# Changing an antibody Fv against a DUF4138 domain-containing protein

The target is a DUF4138 domain-containing protein from Bacteroidota.

Target sequence: MKNLLLVLCLGIAWSGFTTSQAVSFTLRNESLVAIPLEIPGVMKPNLSPMSNSGVSLEVGQKIFFRHQSKKYLLLEVSKNLEGEKILVNQLIKARKKELGL

Starting Fv (heavy chain H: and light chain L:, each numbered sequentially): VH: QVQLVQSGAEVKKPGASVKVSCKVSGYKDIDYIIHWVRQAPGKGLEWMGGFDTDDGTTIYAQKFQGRVTMTEDTSTDTAYMELSSLRSEDTAVYYCATNFTAGIGGPPSDPWGQGTLVTVSS VL: QSVVTQPPSVSAAPGQKVTISCSGSSSIMEKYDLSWYQQLPGTAPKLLIYDNNKRASGIPDRFSGSKSGTSATLGITGLQTGDEADYYCGTMGNVGDHDVFGGGTKLTVL

Modelled complex:
Amino acid sequence: MKNLLLVLCLGIAWSGFTTSQAVSFTLRNESLVAIPLEIPGVMKPNLSPMSNSGVSLEVGQKIFFRHQSKKYLLLEVSKNLEGEKILVNQLIKARKKELGL
Amino acid sequence: QVQLVQSGAEVKKPGASVKVSCKVSGYKDIDYIIHWVRQAPGKGLEWMGGFDTDDGTTIYAQKFQGRVTMTEDTSTDTAYMELSSLRSEDTAVYYCATNFTAGIGGPPSDPWGQGTLVTVSS
Amino acid sequence: QSVVTQPPSVSAAPGQKVTISCSGSSSIMEKYDLSWYQQLPGTAPKLLIYDNNKRASGIPDRFSGSKSGTSATLGITGLQTGDEADYYCGTMGNVGDHDVFGGGTKLTVL
């Protein structure tokens, strides 16, 4: 990422700085089965049945689920997820259908 | 409008089994969870378990594990709760309830069945 | 045993306001949505509030719900004699190991 933010005051020069692109959203499990997920370099959450799990992740970070021991992409974090509630069980179902699993 | 209609009252002897039915009408094109809840006379609500109509996944309350079975007949949209090895303390009104409504998860919501009184006496 | 606790009873006069509490650990109250139910004598429970603060269809706005920290509250204003009932909170926290429902609160309208 090439992001240069220049804040100038008279008589003062600042070097550029990079702002965080953290996105806060909720991973929701609307099922009776715990859902293990993987967020590489961050965590491996295990979403309890009927739970809401708040996360704060950077744009471009990926969340994976496993099916028969193979990893598959669940979602990639983007700014449009801010404040959203993601129904993880339903999204996994949709991804499996898309992938012929 | 979704409605839950339960089978009629039953009188059982200790050691017997009871199977309560819950017919779901007004079906929508979204899967849901059927909850089973009981209430002994003068007591509070007691959750027994839940059955996910999507894949048949079931959780039983630990207190009833080994004595309760929850099933569904999809051809008739009827859920069943069977409780075995009945004791006098199993005398209660047994309810079915859903968590049905898109975007609503969690504990039982609406609708509820009318209740089925099961009396266990010698 | 439930993951939430309610007082066994509350009372207030017609026209007044009452609140009913539902308390749980922060880990439960942060992760799990909470519902409130009314049970009139001899009837099935009826949903009042879901998702912590949303009224069920047909429930008048004198019923309200909130959740903060380790506590949730059902508020009832303009009390009527017909509000005399048992009130339950419920949550799916630690489902299977613990009861979904609180112990219930009997509301008496004097």

None of these antibodies has been made or assayed; all structures and binding effects are computed predictions.

## Step 1: L:Y32N

Problem: Is L:Y32N a neutral change as far as predicted binding goes?

Solution: No, it is strongly detrimental, and the starting design remains the parent. In CDR-L1, L:Y32 rests against the target's M50 and S51. With asparagine, the model cannot place the antibody reliably. A small polar amide probably cannot replace the ring's broad contact with methionine.

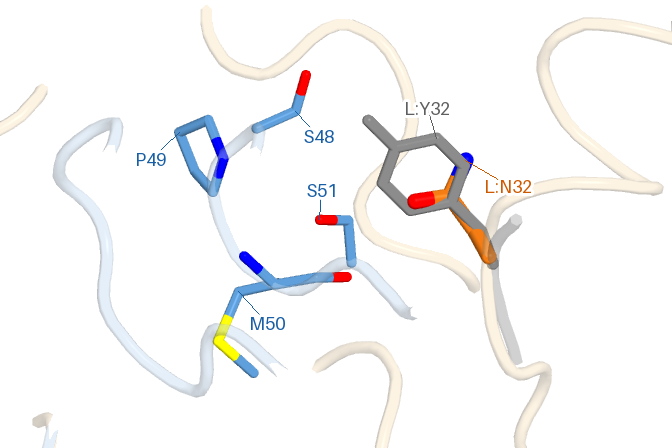
L:Y32N beside target S48, P49, M50 and S51, with the old side chain gray, the new one orange and target residues blue. The close-ups each come from a single predicted structure, whose polar contacts are dashed; the text goes by what most predictions agree on, which may be fewer bonds.

## Step 2: H:F51L

Problem: Going by the prediction, would I regret ordering H:F51L?

Solution: Not really; expected binding is about the same, and the parent stays. Phenylalanine and leucine at this CDR-H2 position both only graze the target's L32. H:T57 stops packing on that residue, at no evident cost.

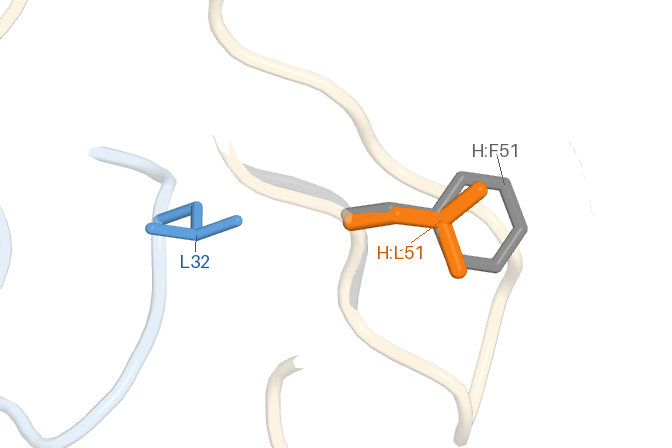
H:F51L beside target L32.

## Step 3: H:I33W

Problem: Should H:I33W be considered a predicted downgrade from the parent?

Solution: Yes, a large one, so it is dropped. H:I33 in CDR-H1 lies against two hydrophobic target residues, L32 and M50. Tryptophan leaves no dependable model of the complex. It is hydrophobic too, but probably too bulky for the space isoleucine fills.

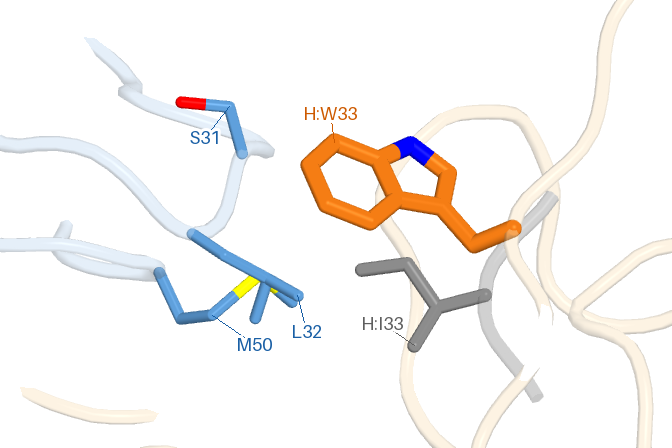
H:I33W with target S31, L32 and M50.

## Step 4: H:G106A

Problem: Is predicted binding lost with H:G106A?

Solution: Yes, it declines sharply, and glycine stays. H:G106 in CDR-H3 brushes the target's R28 and M50, while the alanine variant has no trustworthy placement. There may be no room for a methyl group, or the loop may need a backbone conformation that favors glycine.

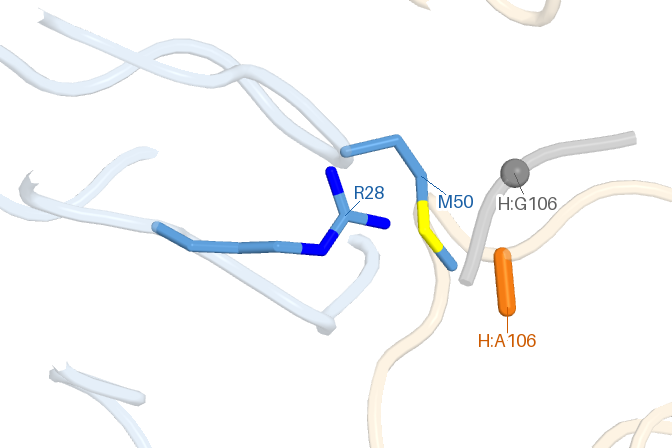
H:G106A near target R28 and M50, with the variant laid onto the earlier design's pose.

## Step 5: H:T57S

Problem: Should I expect H:T57S to boost binding?

Solution: Yes, a boost is predicted, and this variant becomes the parent. Threonine in CDR-H2 packs against the target's L32 and V33; serine, one methyl smaller, only skims them. Meanwhile H:D52 comes to rest on L32, and the H:G105 backbone loses its hydrogen bond to target E30. The smaller residue may let CDR-H2 settle more comfortably around L32.

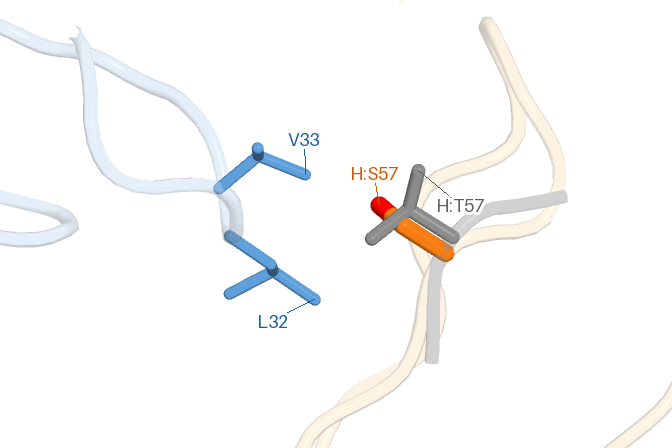
H:T57S beside target L32 and V33.

## Step 6: L:M92G

Problem: Does the model treat L:M92G as neutral for binding?

Solution: No, as detrimental, so methionine is retained. L:M92 in CDR-L3 packs against the target's M50, which glycine hardly reaches. Removing the side chain likely strips away part of the hydrophobic cover around M50.

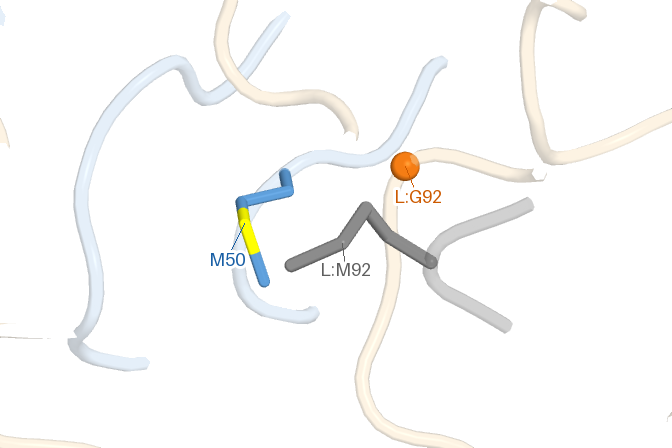
L:M92G beside target M50.

## Step 7: H:S57M

Problem: Is H:S57M something I'd regret ordering, judging by computed binding?

Solution: Probably; predicted binding gets worse, and serine stays. Methionine turns serine's light touch on target L32 and V33 into packing, and the H:G105 hydrogen bond to E30 returns, but H:D52 loses its packing on L32. This resembles the threonine arrangement, suggesting that bulk here displaces a more useful fit.

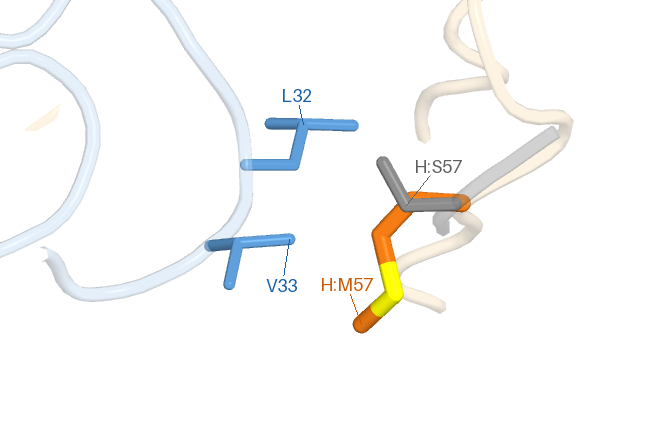
H:S57M beside target L32 and V33.

## Step 8: H:D54V

Problem: We would like to know whether H:D54V is a predicted downgrade from the parent.

Solution: Yes, a severe one, and it is discarded. H:D54 in CDR-H2 forms a salt bridge with K93 on a target helix. Uncharged valine makes no lasting contact with the target. The H:G105 hydrogen bond to E30 reappears, but apparently cannot make up for the missing charge pair.

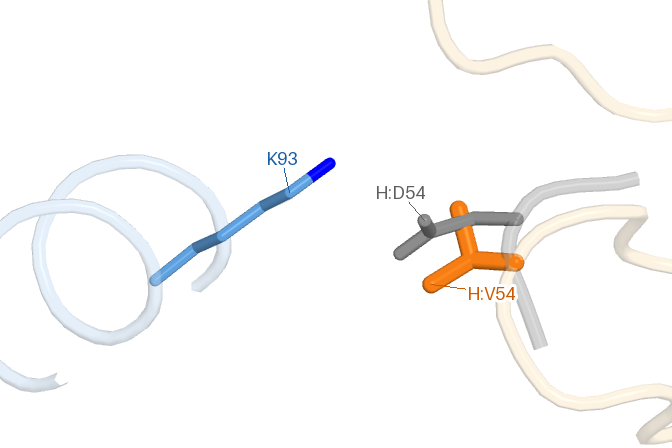
H:D54V near target K93.

## Step 9: H:S57W

Problem: Is binding lost in the model with H:S57W?

Solution: Yes, predicted binding falls steeply, so the parent is unchanged. Where serine makes only glancing contact, tryptophan packs on target L32 and V33 and hydrogen-bonds to the L32 backbone. These added contacts do not explain the decline. Accommodating so large a ring may strain the surrounding fit.

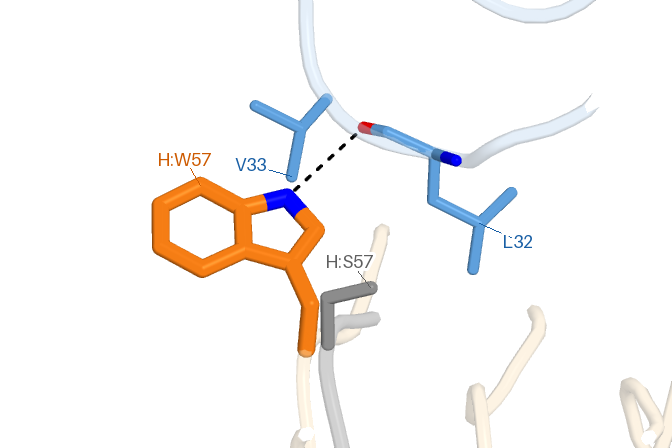
H:S57W beside target L32 and V33.

## Step 10: H:G103A

Problem: Should I expect stronger binding from H:G103A?

Solution: No, expect essentially no change; it is not carried forward. Neither glycine nor alanine holds a steady target contact at this CDR-H3 position. Unlike H:106, it seems to have room for a methyl group.

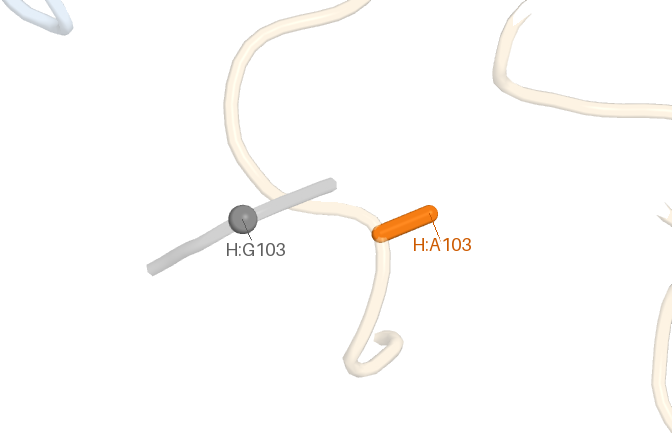
H:G103A, with the old binder laid onto the new pose and no target residue close enough to draw.

## Step 11: L:D33Q

Problem: Is L:D33Q neutral as far as modelled binding goes?

Solution: No, it is highly detrimental, and aspartate is kept. In the parent, L:D33 of CDR-L1 forms salt bridges with the target's R28 and K85 and a hydrogen bond with N52. With glutamine, no convincing complex emerges. The longer, neutral amide can still hydrogen-bond, but it offers no charge to those basic residues, a likely reason for the drop.

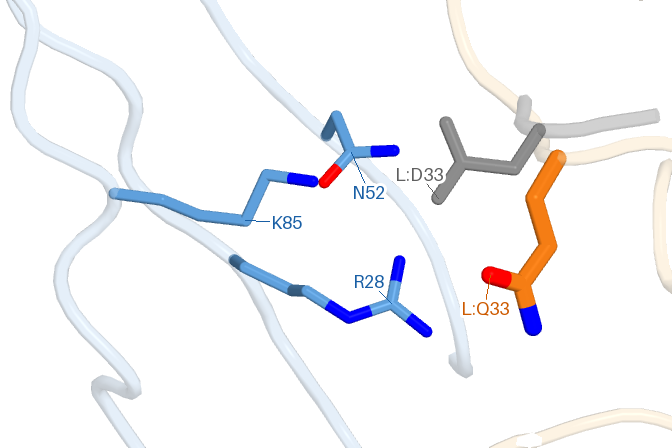
L:D33Q with target R28, N52 and K85.

## Step 12: H:F51Y

Problem: On predicted binding, would I regret ordering H:F51Y?

Solution: Not really; it is about level with the parent, which stays. Tyrosine, like phenylalanine, scarcely meets the target's L32. Together with leucine in step 2, this suggests that H:51 is too peripheral for such substitutions to matter.

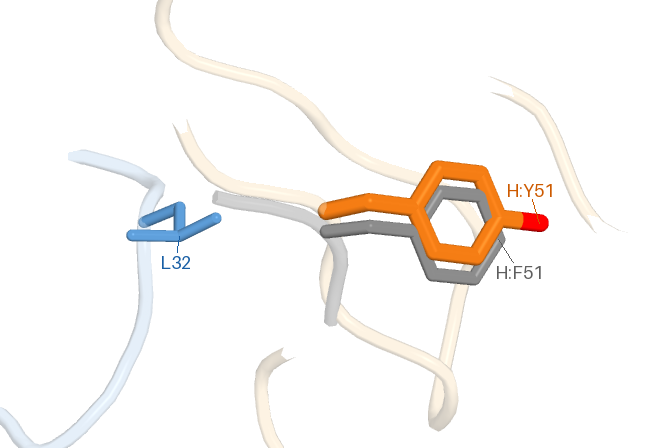
H:F51Y beside target L32.

## Step 13: H:A102R

Problem: Should the H:A102R variant be considered a downgrade in the predictions?

Solution: No, an upgrade, and it becomes the parent, with H:T57S retained. Alanine at this CDR-H3 position has no persistent target contact, whereas arginine hydrogen-bonds to the backbone of target E30. Its reach and hydrogen-bond donors plausibly supply a new anchor on that loop. Although E30 is acidic, the modelled link is not a salt bridge.

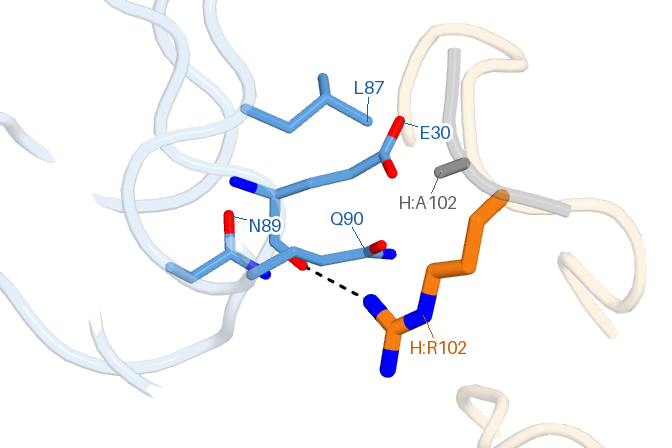
H:A102R with target E30, L87, N89 and Q90.

## Step 14: H:S57Y

Problem: Is expected binding lost with H:S57Y?

Solution: Yes, it declines, and serine stays again. Tyrosine packs against target L32 and V33, which serine only brushes. Threonine, methionine, tryptophan and tyrosine all make more contact here than serine and all fare worse, so the position appears to prefer a small side chain.

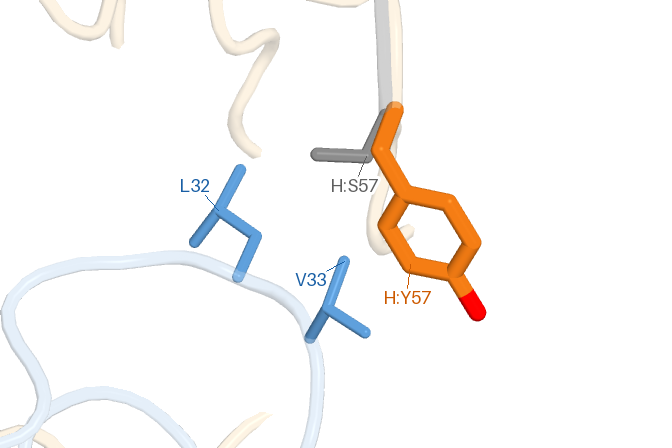
H:S57Y beside target L32 and V33.

## Step 15: L:Y32T

Problem: Should I expect L:Y32T to improve binding?

Solution: No, expect a decline; tyrosine is kept. Its packing on target M50 and S51 gives way to threonine's faint contact with M50 and N52. H:I33 also loses its packing on M50, and H:G103 its backbone hydrogen bond to E30. As with asparagine in step 1, a small polar residue seems a poor substitute for the ring, which may also help seat the heavy chain.

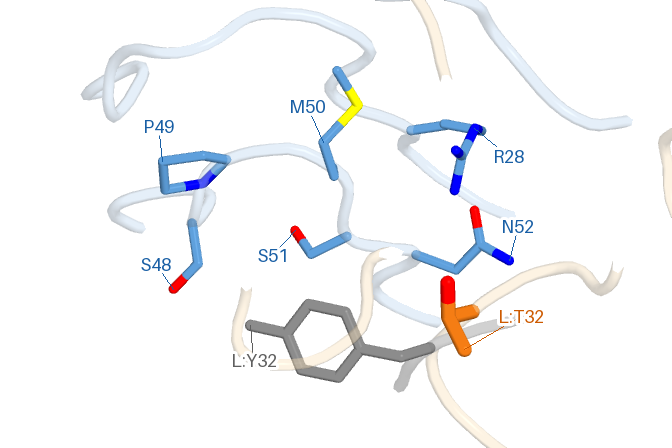
L:Y32T with target R28, S48, P49, M50, S51 and N52.

## The final design

The best design overall carries H:T57S/H:A102R. It is predicted to bind far better than the starting Fv, with moderate confidence in the modelled interface.

Final Fv: VH: QVQLVQSGAEVKKPGASVKVSCKVSGYKDIDYIIHWVRQAPGKGLEWMGGFDTDDGSTIYAQKFQGRVTMTEDTSTDTAYMELSSLRSEDTAVYYCATNFTRGIGGPPSDPWGQGTLVTVSS VL: QSVVTQPPSVSAAPGQKVTISCSGSSSIMEKYDLSWYQQLPGTAPKLLIYDNNKRASGIPDRFSGSKSGTSATLGITGLQTGDEADYYCGTMGNVGDHDVFGGGTKLTVL

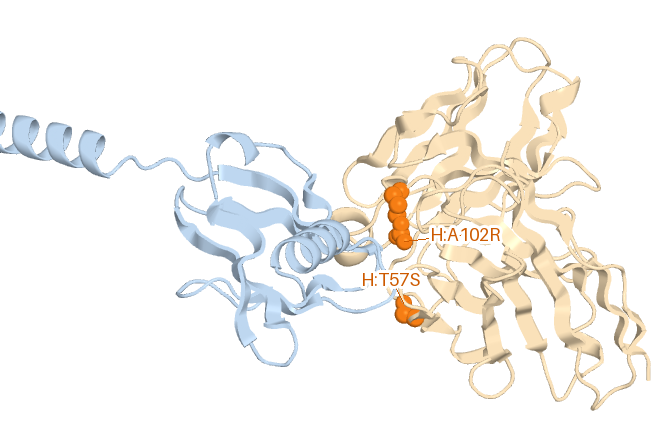
The final complex, with the target pale blue, the binder pale orange and side chains that differ from the start as orange spheres.

## What this target wants from a binder

The predictions favor well-fitted hydrophobic cover for the target's M50 and L32. Around M50, that means an aromatic ring at L:32, a long nonpolar side chain at L:92 and a medium aliphatic one at H:33, which also reaches L32. H:D52 and H:I59 pack on L32 as well, though neither is varied here.

They also favor acidic partners for the target's basic residues: L:D33 for R28, with a hydrogen bond to N52, and H:D54 for K93. H:D31, left unchanged throughout, pairs with K93 too. Arginine is preferred over alanine at H:102, where it reaches the backbone of target E30. Backbone hydrogen bonds from H:G103 to E30, H:G105 to R28 and L:K31 to N52 complete the modelled interface.

Small residues are favored at two positions, serine at H:57 and glycine at H:106, while H:51 tolerates leucine or tyrosine and H:103 tolerates alanine. The predictions argue against neutralizing L:D33 or H:D54, shrinking L:Y32 or L:M92, and adding bulk at H:33, H:57 or H:106, even when it brings extra contacts.